# Reading the interface between an antibody Fv and a fungal cytoplasmic protein

The target is a cytoplasmic protein from fungi, or possibly one domain of it: MSTTNLANPITSATLTIRLIKSFEFRTTKNLILKGIDLTNTTVEDLVNICKQEITTQSRFKPFRTVDLNCIKLYTQAHGHKTTNLIINVDNHHWIIDNWSQKLSDIEIDENETELSLFNRDLYDQFIQNPEIKWE

The starting antibody Fv: VH: QVQLVQSGAEVKKPGASVKVSCKASGYTSPTPKINWVRQAPGQGLEWMGDIYFGMDEGQYDKKFQGRVTMTRDTSISTAYMELSRLRSDDTAVYYCARSKFEPDSGASIDVWGQGTTVTVSS VL: DIQMTQSPSFLSASVGDRVTITCRASQGIDNYLAWYQQKPEKAPKRLIYAASILASGVPSRFSGSGSGTEFTLTISSLQPEDFATYYCQQYDDYPRTFGQGTKLEIK

Computed backbone of the complex, before any changes:
Amino acid sequence: MSTTNLANPITSATLTIRLIKSFEFRTTKNLILKGIDLTNTTVEDLVNICKQEITTQSRFKPFRTVDLNCIKLYTQAHGHKTTNLIINVDNHHWIIDNWSQKLSDIEIDENETELSLFNRDLYDQFIQNPEIKWE
Amino acid sequence: QVQLVQSGAEVKKPGASVKVSCKASGYTSPTPKINWVRQAPGQGLEWMGDIYFGMDEGQYDKKFQGRVTMTRDTSISTAYMELSRLRSDDTAVYYCARSKFEPDSGASIDVWGQGTTVTVSS
Amino acid sequence: DIQMTQSPSFLSASVGDRVTITCRASQGIDNYLAWYQQKPEKAPKRLIYAASILASGVPSRFSGSGSGTEFTLTISSLQPEDFATYYCQQYDDYPRTFGQGTKLEIK
């Protein structure tokens, strides 16, 4: 069931990518991508689009110095409690390891899906400290 | 091996519109952008805008905002640039050109179409 | 907008000469700069990208250097086929902008 977005079908969807430079300092910025064909765009394609946007807009210059090598589902189209967190810490299995698959083939198939793009080593350090998780 | 083949020359009157096509061969990825660059007779290169080949994202130079529309039809691997309310100073060669992201190098233009001459005269 | 100032606008040189063309950006663009060669009635051709990386198939007599705001294109020993117009272009931010061009003519 489409979320009623006839203007935003699965073949022309909107995604929000949460770019994370630093978990410790909560250095984040959202990248909104429109008109994406989720049935013909791989995870690798999506990551490369994000990196391309970072290198082409001055507002993303701070994110050019971090190795953005890990992508994780933040929330599907209707999320509630996770909207204030910089990353979803409760669903570690939402890290996407197979980048050769199409987005729709790995259940990224709804308009307004949100993903986090970050450095894996920084993420692993972040989730090892229980006090940080209270955020 | 990517090649960009553009539509033929156009002659237009002031106030008309022109739509130039740019057919890409040899790629299927949604990630490259098609840039449009023009060159008036005896002048330098002027960037007009770009659009992703595989999605509805792009940027126009503000000089052309309101007059330019860049589109694509992925089913036939073709990008389009339409310029409306033509003036005599829009007389130029219009190029489509691919840029592709490279890690550590950004997204420079690496492939150019042959150009399309548009002449605007009364 | 990032303005690209290229100099000289015209350069007259002989085969075998070493030539240098400069390009200055109005603000820092890191290494996101490309150099293009354009011969009459032809599309431009990429020579250098990322300020210093030689494009595939481009002769090693071409080199690029610089970062930030100051960039140079050098041709170490000019050949007859190098007489053309040369453009720098930044791709650090929107809109993309080109230098005004340098026409390199035979002396």
């Amino acid at each position: 069931m489409s979320t009623t977005n006839l203007a935003n079908p699965i073949t022309s969807a909107t995604l929000t990518i949460r770019l994370i430079k630093s978990f410790e300092f909560r250095t984040t910025k959202n990248l909104i991508l429109k008109g994406i064909d989720l049935t013909n765009t791989t995870v690798e394609d999506l990551v490369n689009i994000c990196k391309q946007e970072i290198t082409t807009q001055s507002r993303f210059k701070p994110f050019r110095t971090v190795d953005l090598n890990c992508i994780k589902l933040y929330t599907q189209a209707h999320g509630h409690k996770t909207t204030n967190l910089i990353i979803n810490v409760d669903n570690h299995h939402w890290i996407i390891d197979n980048w050769s698959q199409k987005l729709s083939d790995i259940e990224i198939d709804e308009n307004e899906t949100e993903l986090s793009l970050f450095n894996r080593d920084l993420y692993d350090q972040f989730i090892q400290n229980p006090e940080i998780k209270w955020e | 091996q990517v090649q960009l083949v553009q539509s033929g020359a156009e002659v237009k009157k002031p106030g008309a519109s022109v739509k130039v096509s740019c057919k890409a061969s040899g790629y299927t990825s949604p990630t490259p952008k098609i840039n449009w660059v023009r060159q008036a007779p005896g002048q330098g290169l002027e960037w007009m805008g770009d659009i992703y080949f595989g999605m509805d994202e792009g940027q126009y130079d503000k000089k052309f905002q309101g007059r330019v529309t860049m589109t694509r039809d992925t089913s036939i691997s073709t990008a389009y640039m339409e310029l409306s309310r033509l003036r005599s100073d829009d007389t130029a060669v219009y190029y489509c050109a691919r840029s592709k992201f490279e890690p550590d190098s950004g997204a420079s233009i690496d492939v150019w179409g042959q150009g399309t001459t548009v002449t605007v005269s009364s | 907008d990032i303005q690209m100032t290229q100099s000289p606008s015209f350069l007259s040189a002989s085969v075998g000469d070493r030539v240098t063309i400069t390009c200055r950006a109005s603000q820092g663009i890191d290494n996101y700069l490309a150099w293009y060669q354009q011969k009459p009635e032809k599309a431009p051709k990429r020579l250098i990208y990322a300020a210093s990386i030689l494009a595939s198939g481009v002769p090693s007599r071409f080199s690029g250097s610089g970062s930030g705001t100051e960039f140079t294109l050098t041709i170490s020993s000019l050949q007859p086929e190098d007489f053309a117009t040369y453009y720098c272009q930044q791709y650090d931010d929107y809109p993309r902008t080109f230098g005004q061009g340098t026409k390199l003519e035979i002396k």

The site centres on a helical stretch of the target, from Asp45 to Thr56. On one side lie the strand residues Leu33 to Ile36 and loop residue Ser12; on the other are Ser58 and the positively charged Lys61 and Arg64.

Numbering is sequential along each chain. Antibody residues are labelled heavy or light, and all others are the target's. Every structure and binding outcome here is a computational prediction, not a measurement.

## Mutant 1

Heavy Met55 to Val joins light Gly28 to Leu, light Asp92 to Leu and light Tyr94 to His. Originally, the methionine rests against Ile36 and Ile49, the glycine grazes Lys61, the aspartate forms salt bridges with Lys61 and Arg64, and the tyrosine meets target Thr56.

This binder is predicted to stick far worse than the starting design. It cannot be placed reliably on the target. Lost charge pairing may contribute, but no mutation can be singled out.

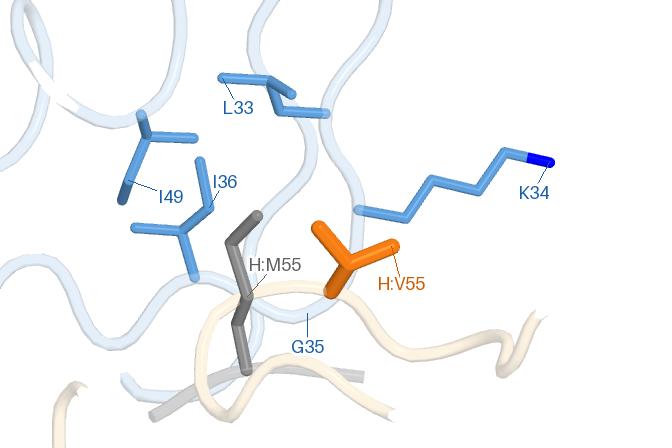
Heavy Met55 to Val, overlaid on the earlier pose near Ile36 and Ile49, with the old side chain gray, the new orange and target residues blue. Only one of the repeated predictions is pictured each time, with dashes for its possible hydrogen bonds; only those that persist from model to model count as bonds in the text.

## Mutant 2

Heavy Tyr52 to Trp enlarges a CDR-H2 ring that lies against Ile49, Gln52 and Glu53 and hydrogen-bonds to Glu53.

The modelled grip loosens. Tryptophan keeps those contacts, but hydrogen bonds from heavy Thr31 to Gln52 and heavy Glu57 to Lys34 disappear. The larger ring probably unsettles its neighbours.

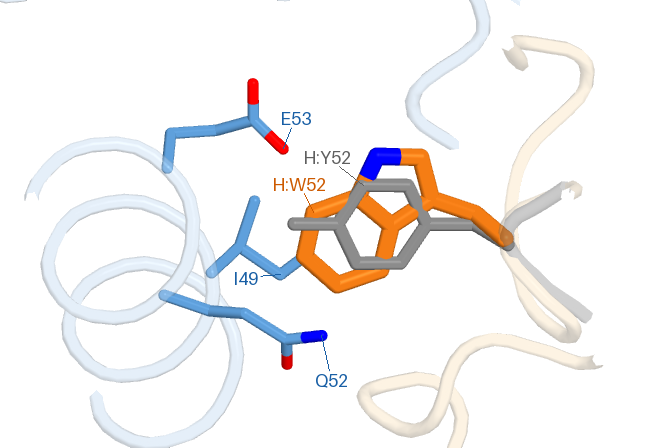
Heavy Tyr52 to Trp beside Ile49, Gln52 and Glu53.

## Mutant 3

Light Asp93 to Tyr replaces a CDR-L3 residue that hydrogen-bonds to the backbone and side chain of Ser58.

The mutation produces a loss in predicted binding. Tyrosine only brushes Lys61, and despite new hydrogen bonds elsewhere, heavy Glu57 ends up near the like-charged Glu53. The bulky ring may disturb how the antibody sits.

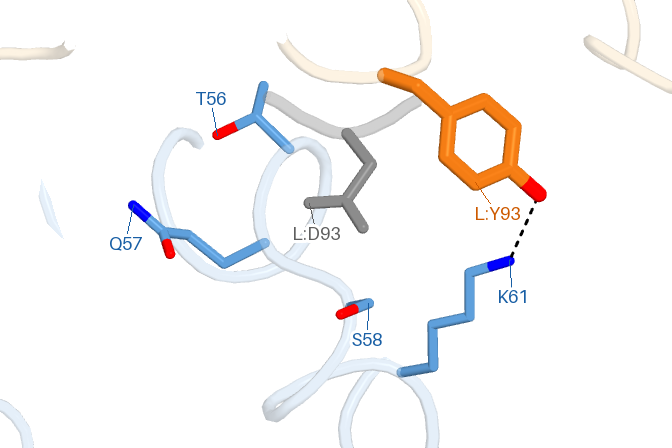
Light Asp93 to Tyr near Ser58 and Lys61.

## Mutant 4

The mutations are heavy Lys33 to Arg, heavy Asp56 to Thr, heavy Glu57 to Gly and heavy Phe101 to Leu. Beforehand, the lysine pairs with Glu53, the aspartate skims the strand, the glutamate holds Lys34, and the phenylalanine covers Lys51 and Gln52.

Against the starting design, the mutant is computed to bind more weakly. The pose shifts: arginine keeps the salt bridge and threonine bonds to Gly35, but glycine releases Lys34 and leucine moves to Thr55. CDR-H1 also loses packing against Asp45 and Ile49, which may explain part of the cost.

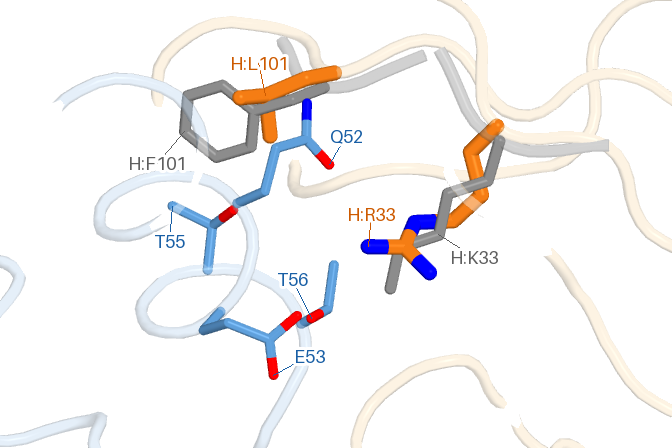
Heavy Phe101 to Leu and heavy Lys33 to Arg near Gln52, Glu53 and Thr55, with the old binder overlaid on the new pose.

## Mutant 5

Heavy Tyr52 to Lys exchanges the ring over Ile49, Gln52 and Glu53 for a flexible, positive side chain.

The binder bearing lysine is predicted to stick far worse than the starting design. No dependable pose emerges. Lysine could in principle pair with Glu53, but that apparently cannot replace the ring's broad packing surface.

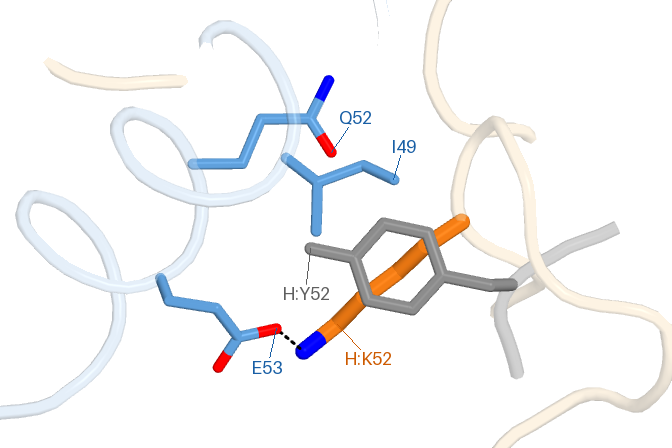
Heavy Tyr52 to Lys with Ile49, Gln52 and Glu53.

## Mutant 6

Heavy Glu57 to Asp shortens a CDR-H2 side chain that leans on Lys34 and hydrogen-bonds to its backbone.

The predicted grip neither tightens nor loosens. Aspartate preserves these interactions, suggesting the extra length is unnecessary, and light Arg96 gains a bond to the backbone of target Thr56. The starting design stays.

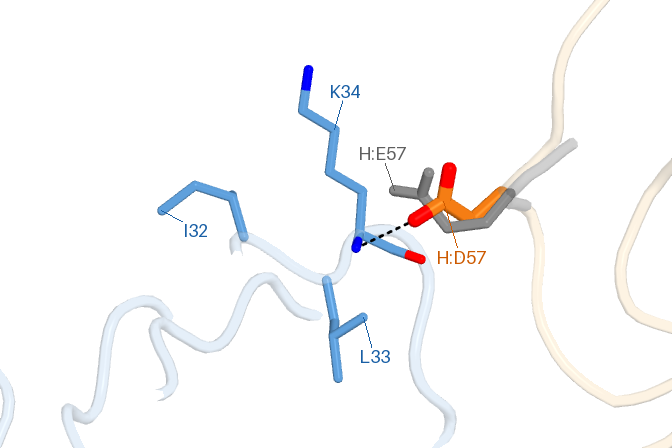
Heavy Glu57 to Asp beside Leu33 and Lys34.

## Mutant 7

Heavy Asp56 to Thr, now alone, changes a CDR-H2 residue in only glancing contact with Ser12, Lys34 and Gly35.

The mutation produces a gain in predicted binding, giving a new best design so far. Threonine nestles against Ser12 and hydrogen-bonds to it, while its backbone bonds to that of Gly35. Heavy Met55 leaves Ile49 for Lys34 and Gly35. A closer fit along the strand probably outweighs the hydrogen bond lost by heavy Glu57.

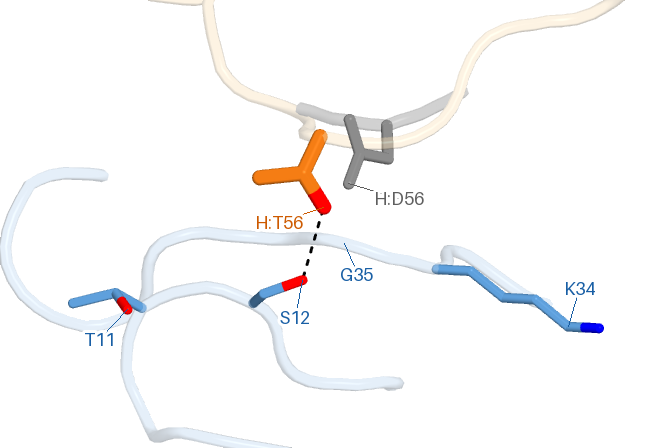
Heavy Asp56 to Thr beside Ser12, Lys34 and Gly35.

## Mutant 8

Heavy Ser108 to Tyr accompanies light Asp92 to Asn. The CDR-H3 serine has no lasting target contact; the aspartate pairs with Lys61 and Arg64.

Compared with the best design so far, the mutant is predicted to bind tighter, and both mutations carry forward. Asparagine trades the salt bridges for a hydrogen bond to Arg64, while light Asp30 picks up Lys61. The tyrosine stays off the target, so any effect it has is probably indirect. The contacts do not settle which mutation helps.

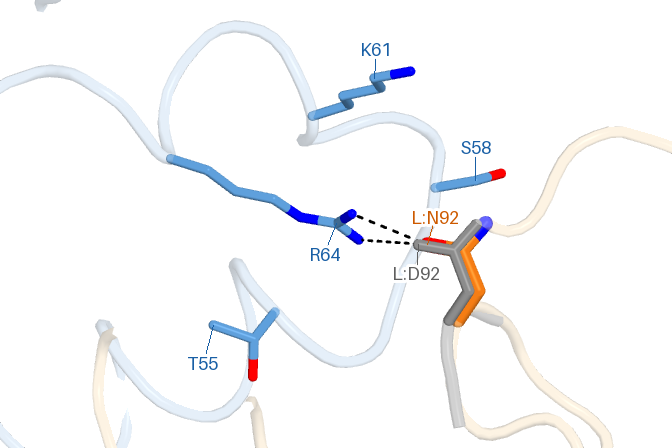
Light Asp92 to Asn near Ser58, Lys61 and Arg64.

## Mutant 9

Light Tyr94 to Thr removes a ring that now hydrogen-bonds to Glu53 and lies against target Thr56 and Gln57.

This binder is expected to stick about as well as the best design so far, and is not kept. Threonine forms hydrogen bonds with the backbone of target Thr56, plausibly compensating for the ring.

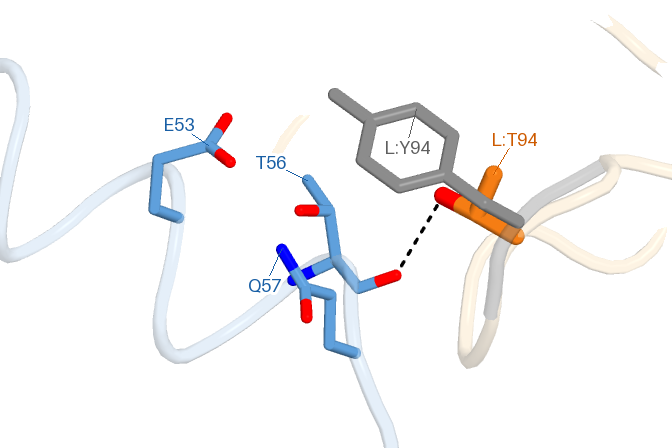
Light Tyr94 to Thr beside target Glu53, Thr56 and Gln57.

## Mutant 10

Heavy Tyr52 to Asn and heavy Gly106 to Ala join light Tyr32 to Arg and light Asn92 to His. The heavy tyrosine covers Ile49, Gln52 and Glu53, and the glycine grazes Thr55. The light tyrosine rests on Thr55 and Arg64, and the asparagine bonds to Ser58 and Arg64.

The modelled grip loosens greatly. Heavy Asn52 only bonds to Gln52, light His92 only rests against Ser58, and light Arg32 bonds to Thr55 but brings positive charge close to Arg64. Lost aromatic packing and repulsion are both plausible causes.

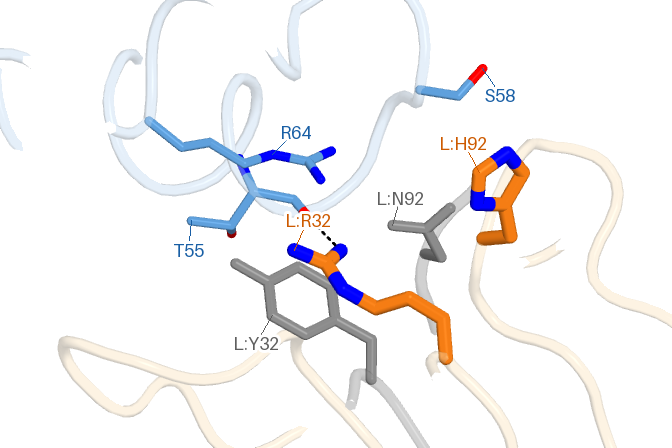
Light Asn92 to His and light Tyr32 to Arg near Thr55, Ser58 and Arg64.

## Mutant 11

Heavy Gly54 to Leu adds a side chain where CDR-H2 skims Gly35, Ile36, Asp37 and Thr41.

The mutation produces no net change in predicted binding and is not kept. Leucine reaches Asp45 and Ile49, but heavy Pro30 loses Asp45 and heavy Thr31 loses its Asn48 and Gln52 interactions. One loop seems to gain at the other's expense.

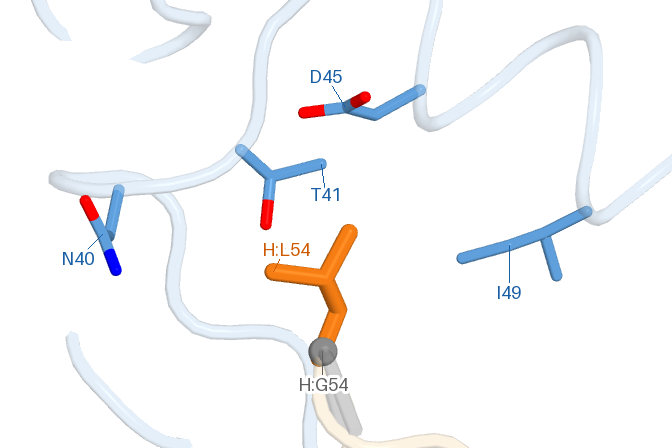
Heavy Gly54 to Leu near Thr41, Asp45 and Ile49.

## Mutant 12

Heavy Gly54 to Leu returns with heavy Met55 to His, light Asp93 to Glu and light Tyr94 to Arg. The glycine skims the strand and the methionine lies along it; the aspartate holds Gln57 and Ser58, and the tyrosine contacts target Glu53, Thr56 and Gln57.

Set against the best design so far, the mutant is computed to bind more weakly. Arginine gains a salt bridge with Glu53, but histidine covers less of the strand, glutamate misses the Ser58 backbone, and CDR-H1 again loses contacts. Leucine alone is neutral, which points to the other mutations or their combination.

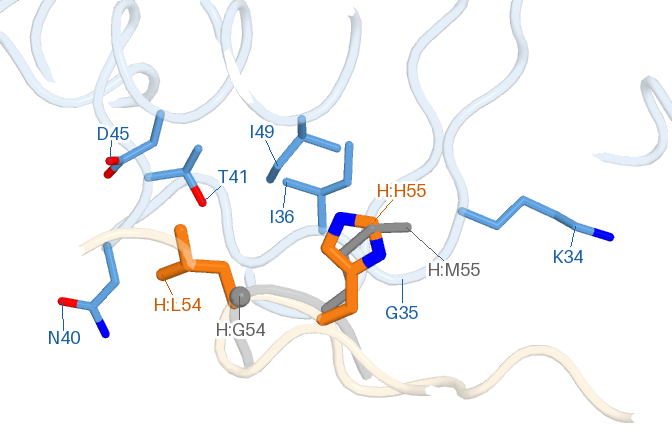
Heavy Met55 to His and heavy Gly54 to Leu near Gly35, Ile36, Asp45 and Ile49.

## Mutant 13

Heavy Glu57 to Asn and heavy Phe101 to Leu accompany light Tyr32 to Leu and light Asn92 to Asp. The glutamate touches Lys34, the phenylalanine spans Lys51, Gln52 and Thr55, the tyrosine meets Thr55 and Arg64, and the asparagine bonds to Ser58 and Arg64.

This binder is predicted to stick far worse than the best design so far. Its placement is too uncertain to read contacts from. Removing both rings around Thr55 together may be responsible.

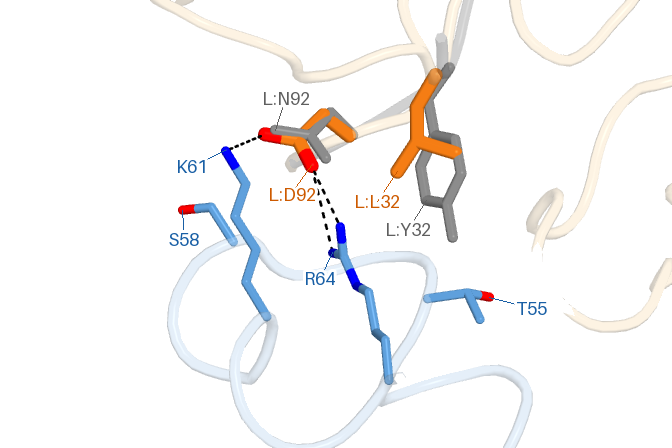
Light Asn92 to Asp and light Tyr32 to Leu with Thr55, Lys61 and Arg64.

## Mutant 14

Heavy Thr31 to Asp and heavy Pro32 to Ala join light Asn92 to Asp and light Arg96 to Leu. The threonine contacts Asp45, Asn48 and Gln52, while the proline has no consistent partner. The asparagine bonds to Ser58 and Arg64, and the arginine to target Thr56.

The predicted grip tightens, and all these mutations carry forward. Light Asp92 regains salt bridges with Lys61 and Arg64, and heavy Asp31 hydrogen-bonds to Asn48, despite sitting near the like-charged Asp45. Alanine and leucine make little or no contact. Elsewhere, heavy Gly54 bonds to Asp37 and heavy Gln59 to Glu53, which loses its salt bridge with heavy Lys33. The gain may come from this rearranged polar network, though no mutation is isolated.

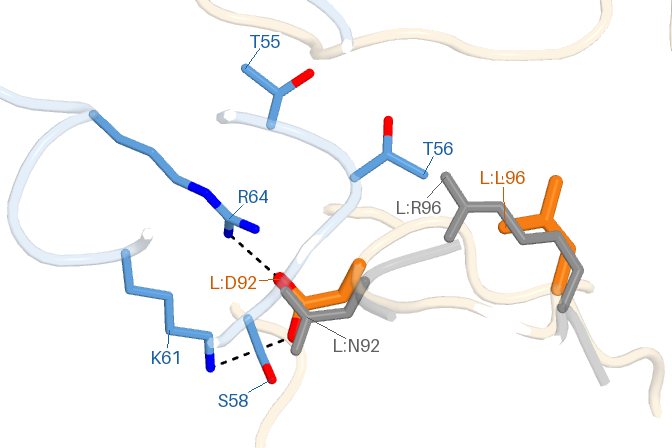
Light Asn92 to Asp and light Arg96 to Leu near target Thr56, Lys61 and Arg64.

## Mutant 15

Light Asp93 to Thr alters the side chain hydrogen-bonded to Ser58.

Introduced into the best design so far, it leaves predicted binding about the same and is not kept. Threonine only grazes target Thr56, Ser58 and Lys61, while heavy Pro30 gains contact with Thr41. The Ser58 bonds thus seem dispensable here, suggesting that bulk matters in mutant 3.

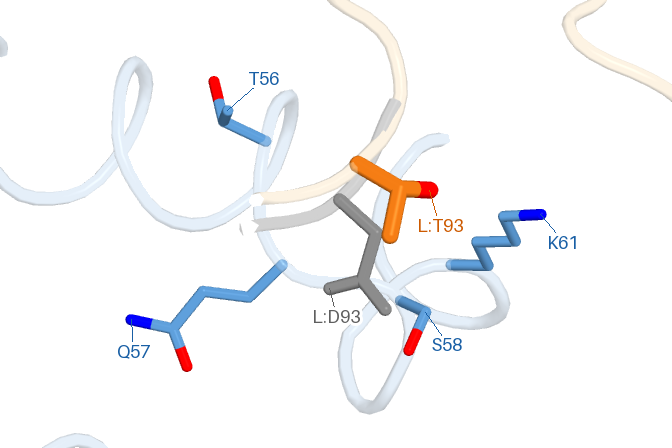
Light Asp93 to Thr near Ser58 and Lys61.

## Mutant 16

Heavy Ser29 to Thr, heavy Asp31 to Asn and heavy Ala107 to Val accompany light Tyr32 to Leu. The serine and alanine only brush the helix, the aspartate contacts Asp45, Asn48 and Gln52, and the tyrosine rests on Thr55 and Arg64.

The mutant and the best design so far are predicted to bind about equally, so nothing carries forward. Asparagine hydrogen-bonds to Asp45 and valine presses against Gln52, while leucine largely lets go of Thr55 and Arg64. Heavy-chain gains may balance the light-chain loss.

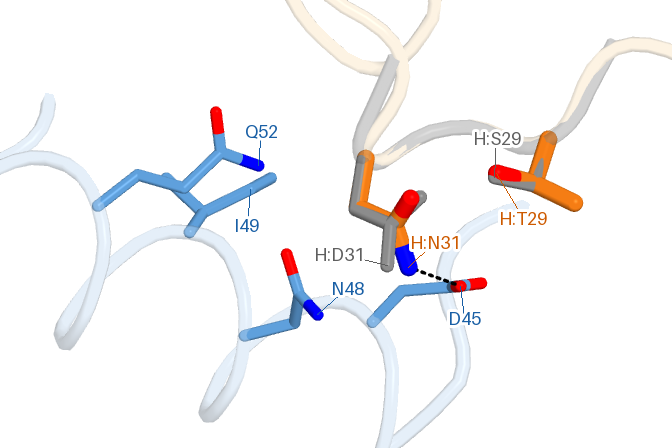
Heavy Asp31 to Asn and heavy Ser29 to Thr near Asp45, Asn48 and Gln52.

## Mutant 17

Light Leu96 to Gly removes a side chain in marginal contact with target Thr56.

The binder bearing glycine is expected to stick about as well as the best design so far, and is not kept. Glycine has no stable contact, suggesting that the leucine contributes little directly.

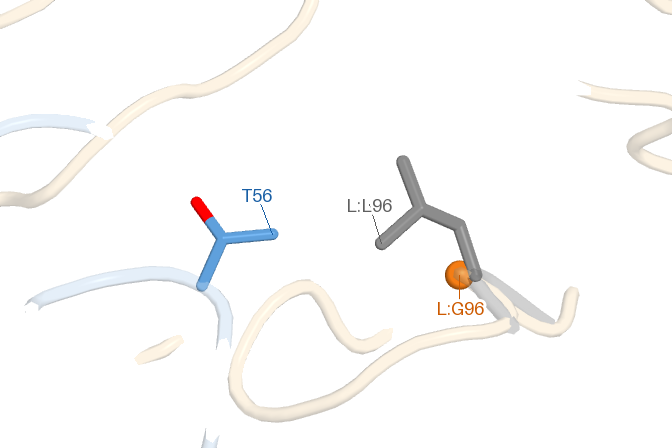
Light Leu96 to Gly near target Thr56.

## The overall best design

Mutant 14 ranks highest, with a confidently modelled interface and far better predicted binding than the start: VH: QVQLVQSGAEVKKPGASVKVSCKASGYTSPDAKINWVRQAPGQGLEWMGDIYFGMTEGQYDKKFQGRVTMTRDTSISTAYMELSRLRSDDTAVYYCARSKFEPDSGAYIDVWGQGTTVTVSS VL: DIQMTQSPSFLSASVGDRVTITCRASQGIDNYLAWYQQKPEKAPKRLIYAASILASGVPSRFSGSGSGTEFTLTISSLQPEDFATYYCQQYDDYPLTFGQGTKLEIK

It carries heavy Thr31 to Asp, heavy Pro32 to Ala, heavy Asp56 to Thr, heavy Ser108 to Tyr and light Arg96 to Leu.

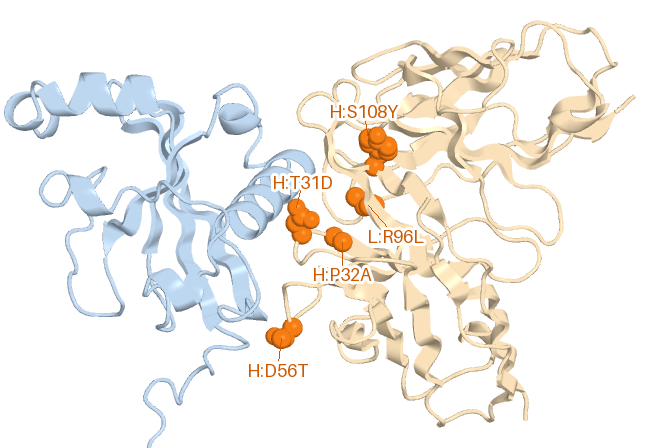
The final complex, with the target pale blue, the binder pale orange and side chains that differ from the start as orange spheres.

## What this target wants

Along the strand, the predictions favor a close-fitting CDR-H2, with heavy Met55 lying across Leu33 to Ile36 and a small, neutral threonine at heavy 56 bonding to Ser12 and Gly35. On the helix they favor heavy Tyr52 over both tryptophan and lysine. Heavy Phe101 also looks worth keeping, although it is never changed alone. A small polar residue at heavy 31 suits Asp45 and Asn48.

Near Lys61 and Arg64, the favored designs carry aspartate or asparagine at light 92, beside a compact aspartate or threonine at light 93. Heavy 54 and 57 and light 94 and 96 each tolerate some change.

The predictions argue against a bulky ring at light 93 and, less directly, against positive charge beside Arg64 or removing several interface rings together. They also favor judging each new contact by what it costs the neighbouring loops.